# Substitutions in a minibinder against sporulation protein YabP

Target, sporulation protein YabP from Eubacteriales: MTEEKNTNRLPHQIILDNRKNLSVSGVENIESFDDNTIILITSMGELTIRGTELHITKSNVETGELIMDGSITDLIYTERVPKKETSGKLFGRLFGA

Starting binder: GEAEKREYKRQLNDIVREVFRDGPSLSRETLREHLATLQHIRRAMAGLLSAVQAAFLEVAMQDIERLLA

This is the structural model for those sequences.
Amino acid sequence: MTEEKNTNRLPHQIILDNRKNLSVSGVENIESFDDNTIILITSMGELTIRGTELHITKSNVETGELIMDGSITDLIYTERVPKKETSGKLFGRLFGA
Amino acid sequence: GEAEKREYKRQLNDIVREVFRDGPSLSRETLREHLATLQHIRRAMAGLLSAVQAAFLEVAMQDIERLLA
Repeated sequence: MTEEKNTNRLPHQIILDNRKNLSVSGVENIESFDDNTIILITSMGELTIRGTELHITKSNVETGELIMDGSITDLIYTERVPKKETSGKLFGRLFGA
Repeated sequence: GEAEKREYKRQLNDIVREVFRDGPSLSRETLREHLATLQHIRRAMAGLLSAVQAAFLEVAMQDIERLLA
């Protein structure tokens, strides 16, 4: 398990300290990033991070970790919506949890 | 001018994503090419990247250097 690709075997965690320092593990990929929004693909779904003055301080592709600081305003998980699915039941369950 | 800068930002984005997603499985040749491209972007876009973009550029270069070591 641990000898496979790192993305499937690391537990996904986020550690947020005072809405300022954010550590994310279980990161499989970086979907997109700009000044105020970083979107990550994690083993537990898509994580959208929004904030101001965001700075990535460390990245580790071997362990699937990102560490950043700034003023965090939003952490939003979204399940990937299958391209053929039009039902809202997974959407509502994921958001409402 | 501006078209070239937009292309550099797109290259940066693509390289950061590829290195994070596939870095350990990339060939040494590909890693060296990406590193050289990121070094070029850093010079060409000095002061023109957002703080997040610049930070991802730097951590991607560090990740590549670690993988090549």

All structures, and all gains, losses and neutral effects described here, were computed rather than measured.

## Round 1: Positions 52 and 55

Two substitutions in binder helix 3, V to M at position 52 and A to S at position 55, came out far ahead in the prediction. The longer methionine kept valine's contacts, including hydrophobic target residues F33, I38 and L54, and also reached I56. Serine kept alanine's contact with target I56, hydrogen-bonded to its backbone and touched H55. Either could have driven the gain, and both entered the baseline.

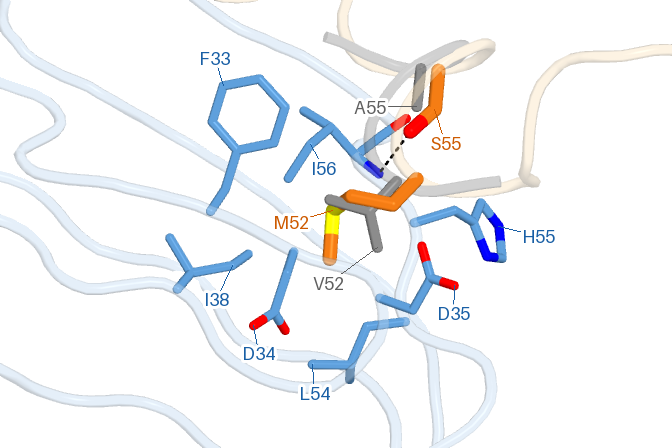
V to M at position 52 and A to S at position 55, with old side chains gray, new ones orange, and target residues including F33, L54 and I56 blue. Each close-up shows one of several predicted models, with close polar atoms joined by dashes; the text counts only contacts that most of the models share.

## Round 2: Position 16

V to M at position 16, in helix 1, ranked lower than the baseline and was dropped. Both residues lay against target F33, so the extra length found no new partner, while binder M52 lost contact with target D35.

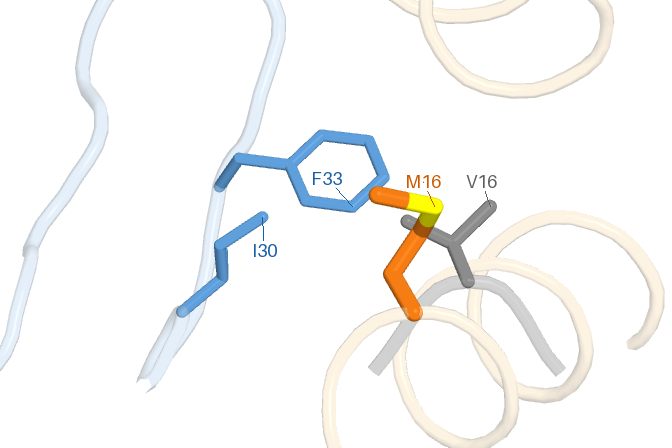
V to M at position 16, with target I30 and F33.

## Round 3: Positions 21 and 67

R to Y at position 21 (helix 1) with L to Y at position 67 (helix 3) greatly reduced predicted binding. Binder Y21 still met target N29, but Y67 only grazed target V61, where leucine had rested against both V61 and E62. One or both rings may have fitted poorly, and neither was kept.

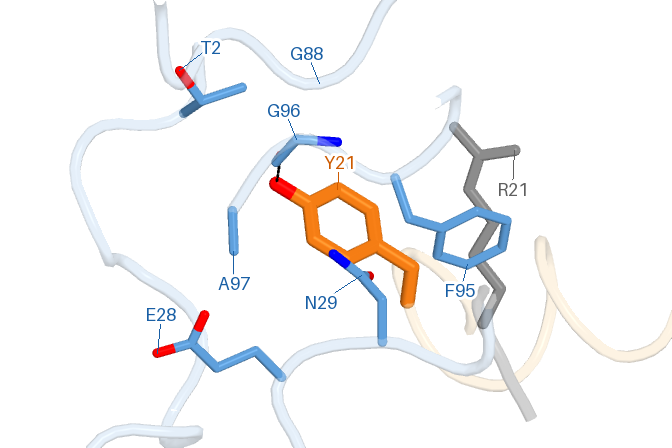
R to Y at position 21, with target residues including E28 and N29.

## Round 4: Position 56

F to R at position 56, in helix 3, was predicted to be strongly deleterious. Phenylalanine had sat among target I30, F33, I56 and L66, whereas the arginine variant could not be placed reliably. This hydrophobic patch probably offered little compensation for burying a charge, and F stayed.

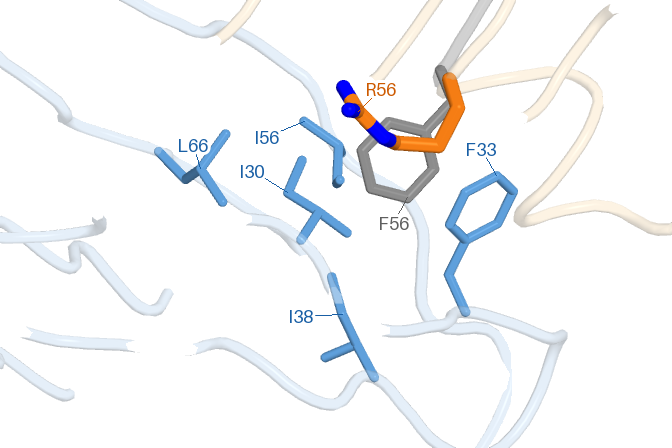
F to R at position 56, with target I30, F33, I38, I56 and L66.

## Round 5: Position 59

V to M at position 59, in helix 3, ranked far lower and was discarded. Methionine retained target I56 and S59 but exchanged K58 for L66, which binder F56 no longer touched. The longer chain may have crowded its aromatic neighbour.

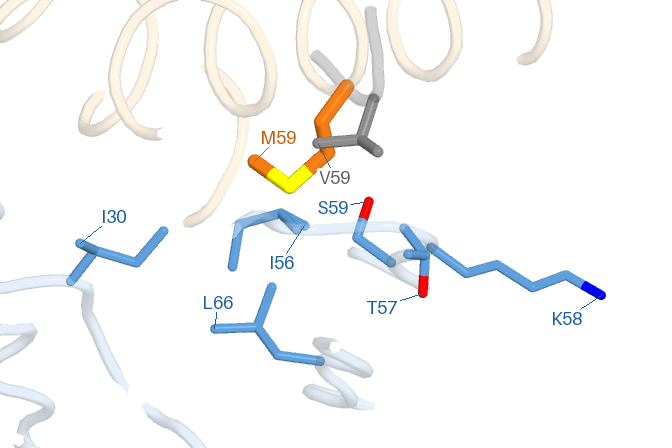
V to M at position 59, with target residues including I56, K58, S59 and L66.

## Round 6: Position 59

V to W at position 59 came out far behind in the prediction. Tryptophan kept valine's partners, reached target T57 and hydrogen-bonded to the I56 backbone, while binder M52 lost target D35. Accommodating the large ring probably cost more than the added contacts returned, so valine remained.

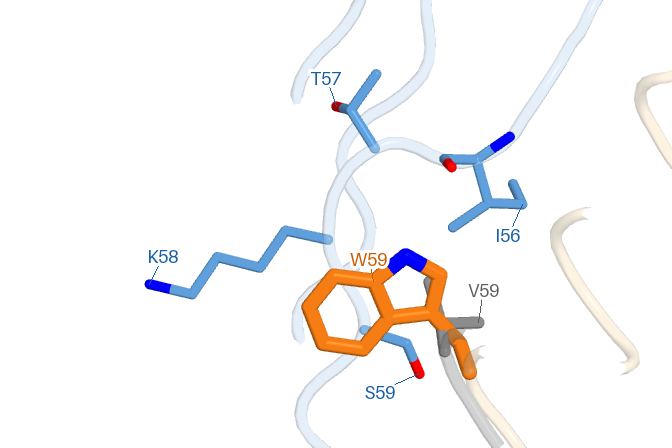
V to W at position 59, with target I56, T57, K58 and S59.

## Round 7: Position 59

With V to H at position 59, predicted binding was reduced, and the baseline stood. Histidine touched target I56 and T57 but gave up K58 and S59. All three larger replacements had now fallen behind, suggesting limited room against this target strand.

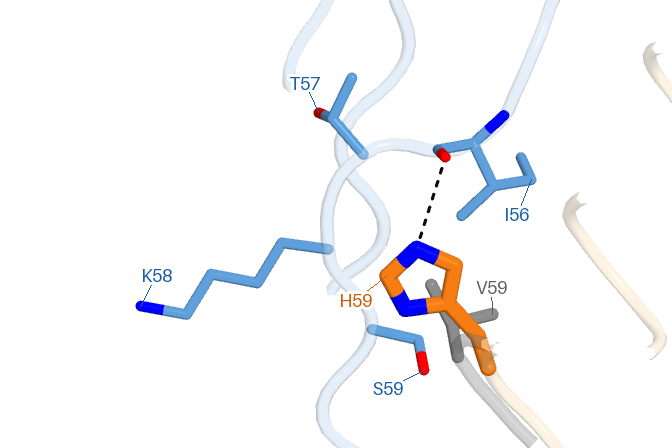
V to H at position 59, with target I56, T57, K58 and S59.

## Round 8: Position 53

Q to R at position 53, in helix 3, was predicted to be beneficial and joined the baseline. Glutamine had lacked a consistent partner, whereas arginine formed a salt bridge with target D35. Its long, positively charged side chain seemed well suited to this acidic loop residue.

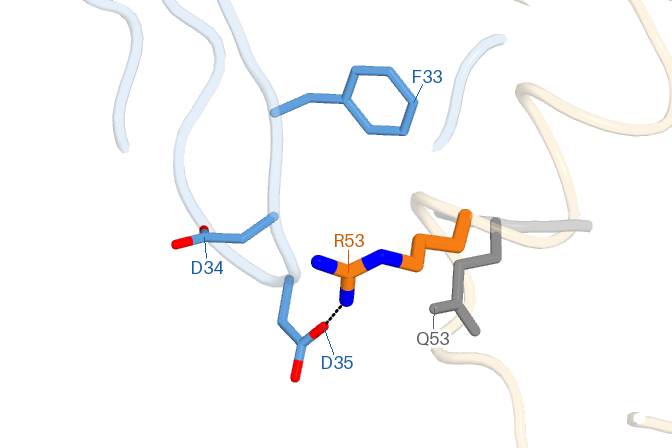
Q to R at position 53, with target F33, D34 and D35.

## Round 9: Position 21

R to N at position 21 improved predicted binding and was carried forward. Asparagine preserved the contact with target N29 and added a hydrogen bond to the I30 backbone. Binder L12 and N13 also gained interactions with target F33, and binder M52 formed a backbone hydrogen bond with target L54. The shorter amide may have let the whole binder settle more closely.

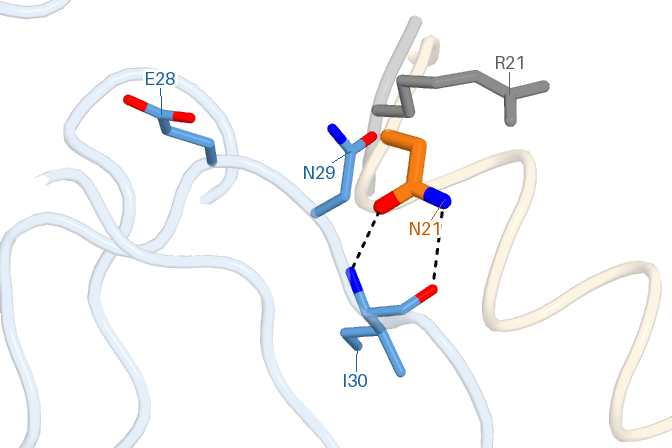
R to N at position 21, with target E28, N29 and I30.

## Round 10: Position 50

S to H at position 50, in a binder loop, left predicted binding essentially unchanged. Histidine stayed against target D35 without serine's hydrogen bond, suggesting that this bond mattered little. The baseline kept serine.

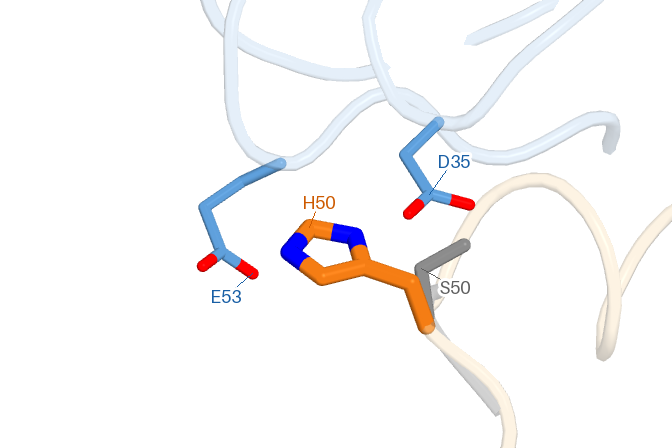
S to H at position 50, with target D35 and E53.

## Round 11: Positions 52 and 53

M to A at position 52 with R to Q at position 53 ranked far lower, and neither was adopted. Alanine kept the backbone hydrogen bond to target L54 but lost methionine's packing against D34, D35, I38, L54 and I56. Glutamine touched target F33 but could not replace the D35 salt bridge. Both losses plausibly contributed.

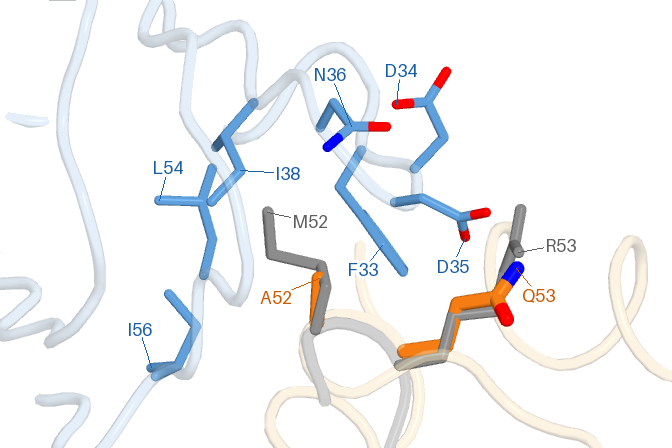
M to A at position 52 and R to Q at position 53, with target residues including F33, D35, I38 and L54.

## Round 12: Positions 20 and 50

F to I at position 20 (helix 1) with S to T at position 50 came out behind in the prediction and was set aside. Phenylalanine had spanned target V27, I30, S59, V61, G64 and L66; the smaller isoleucine reached only I30. Threonine preserved serine's interactions with target D35, making position 20 the likelier cause, though it was not isolated.

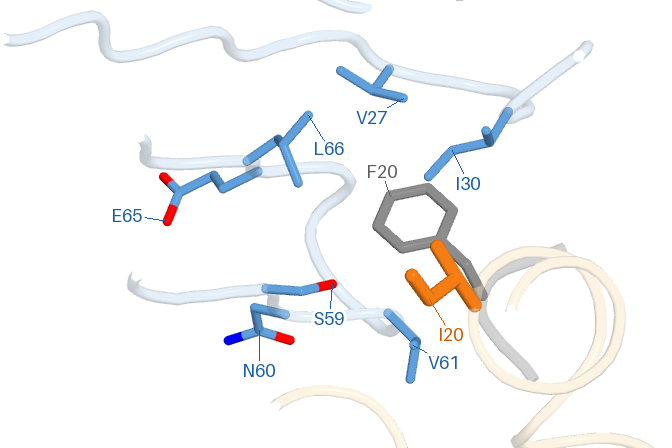
F to I at position 20, with target residues including V27, I30, V61 and L66.

## Round 13: Positions 17 and 67

Predicted binding was sharply reduced by R to D at position 17 (helix 1) with L to F at position 67. Arginine had hydrogen-bonded to the backbone of target I30 and E31. The short aspartate scarcely reached them and may have been repelled by E31. Phenylalanine, like leucine, met target V61. Their separate effects were unresolved, and both were dropped.

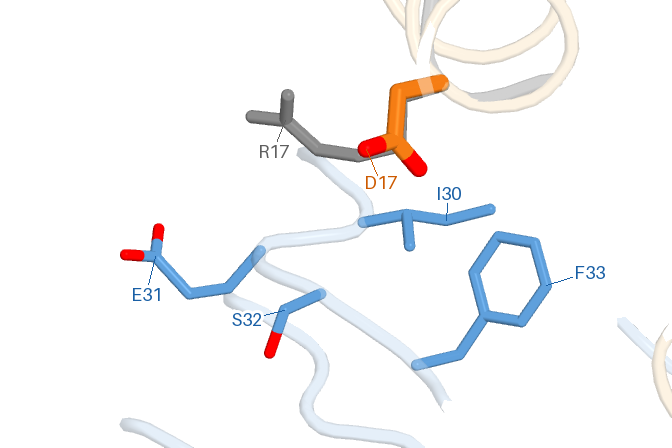
R to D at position 17, with target I30, E31, S32 and F33.

## Round 14: Positions 17 and 52

R to V at position 17 with M to R at position 52 was predicted to be highly deleterious. Valine touched target I30 and F33 but could not supply arginine's hydrogen bonds. Binder R52 left methionine's largely hydrophobic site for a salt bridge with target D69, and the binder shifted, shedding helix 1 contacts. The new charge pair apparently could not offset these losses, and the baseline held.

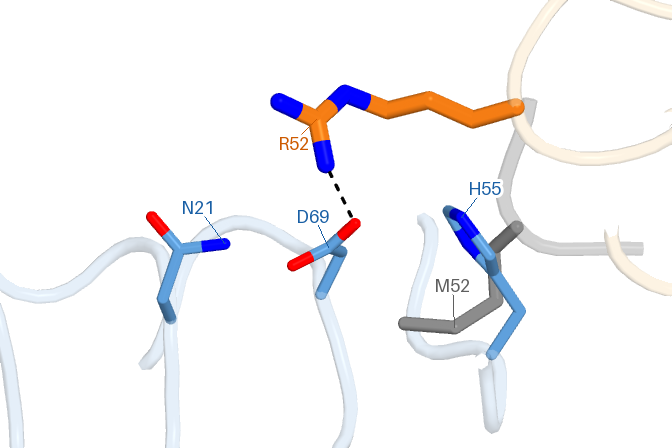
M to R at position 52, with the old binder overlaid on the new pose beside the target's N21, H55 and D69.

## Round 15: Position 20

F to W at position 20 ranked lower and was not retained. Tryptophan covered most of phenylalanine's site, losing target S59 but adding N60 and E65. However, binder L12 and R17 lost packing contacts, hinting that the larger ring disturbed the seating of helix 1.

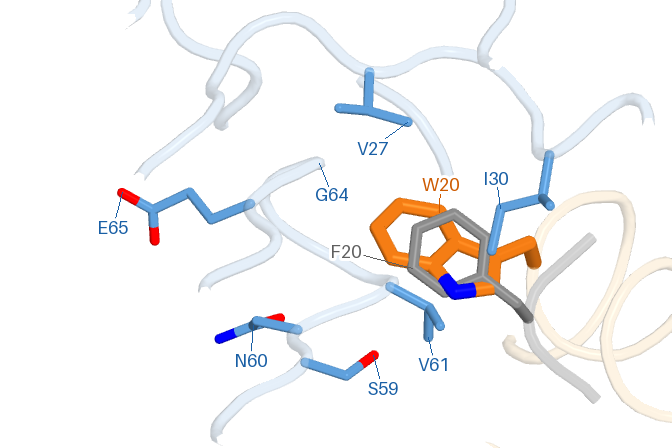
F to W at position 20, with target residues including V27, I30, N60 and E65.

## Round 16: Position 56

F to K at position 56 came out far behind in the prediction, so F stayed. Lysine touched target F33 and hydrogen-bonded to its backbone, but lost I30, I38 and I56. As with arginine, a flexible charged chain seemed a poor replacement for a hydrophobic ring.

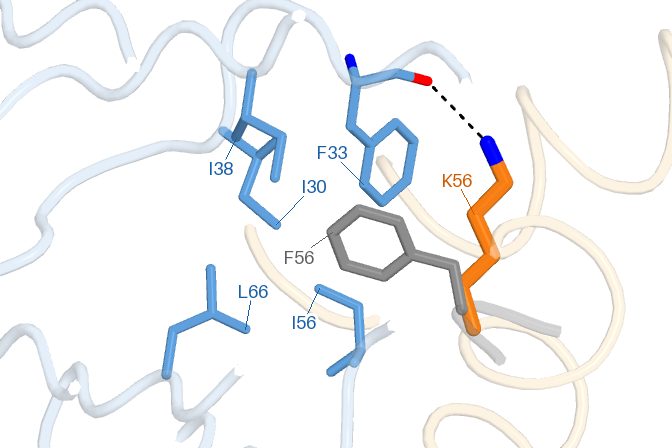
F to K at position 56, with target I30, F33, I38, I56 and L66.

## Round 17: Position 59

V to A at position 59 was predicted to be roughly neutral, and valine was kept. Alanine only brushed valine's partners, target I56 and S59. Avoiding bulk therefore appeared to matter more here than close packing.

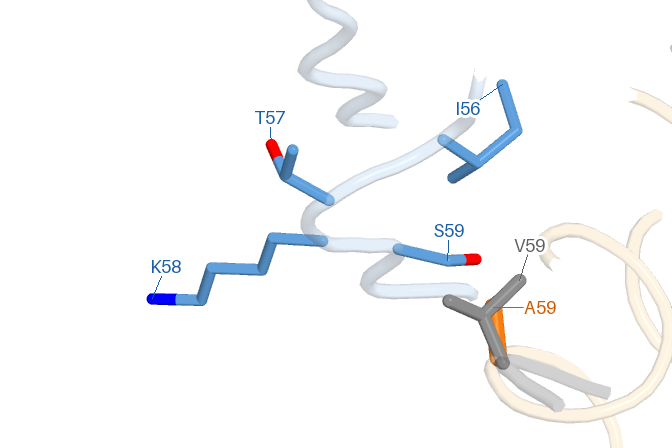
V to A at position 59, with target I56, T57, K58 and S59.

## Round 18: Position 53

R to L at position 53 reduced predicted binding and was left out. Leucine lay against target F33 and D34, but these contacts apparently did not make up for arginine's salt bridge with target D35.

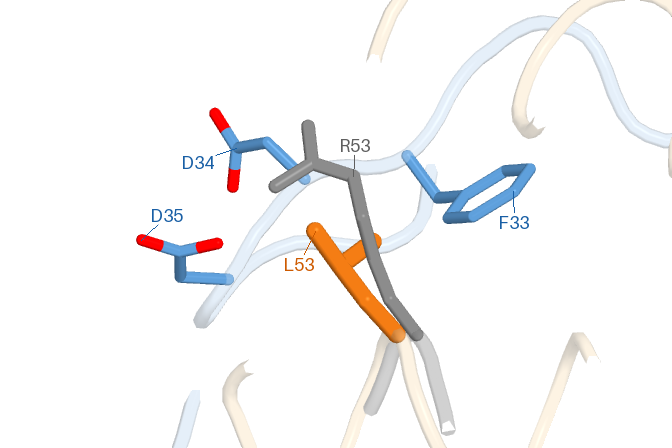
R to L at position 53, with target F33, D34 and D35.

## The final design and what the predictions favor

The best design was the baseline set in round 9, which ranked far higher than the start and had a confidently predicted interface. It carried R to N at position 21, V to M at position 52, Q to R at position 53 and A to S at position 55.

Final binder: GEAEKREYKRQLNDIVREVFNDGPSLSRETLREHLATLQHIRRAMAGLLSAMRASFLEVAMQDIERLLA

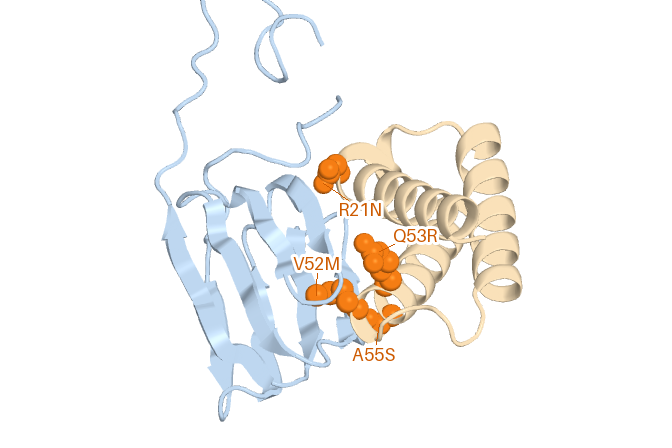
The final complex, with the target pale blue, the binder pale orange and side chains that differ from the start as orange spheres.

The predictions favor a hydrophobic centre built from binder F20, F56 and probably M52, covering target I30, F33, I38, I56 and V61. Around it, they favor binder R53 paired with target D35, and polar side chains that hydrogen-bond to the target backbone: binder N21 and probably R17 and S55. The evidence for positions 17, 52 and 55 came only from paired substitutions.

Binder position 59 is best kept small, as V or A, while position 50 accepts S or H. The predictions argue against positive charge at 56, extra bulk at 16, 20 or 59 and, less certainly, a smaller side chain at 17 or 20 or a tiny or charged one at 52.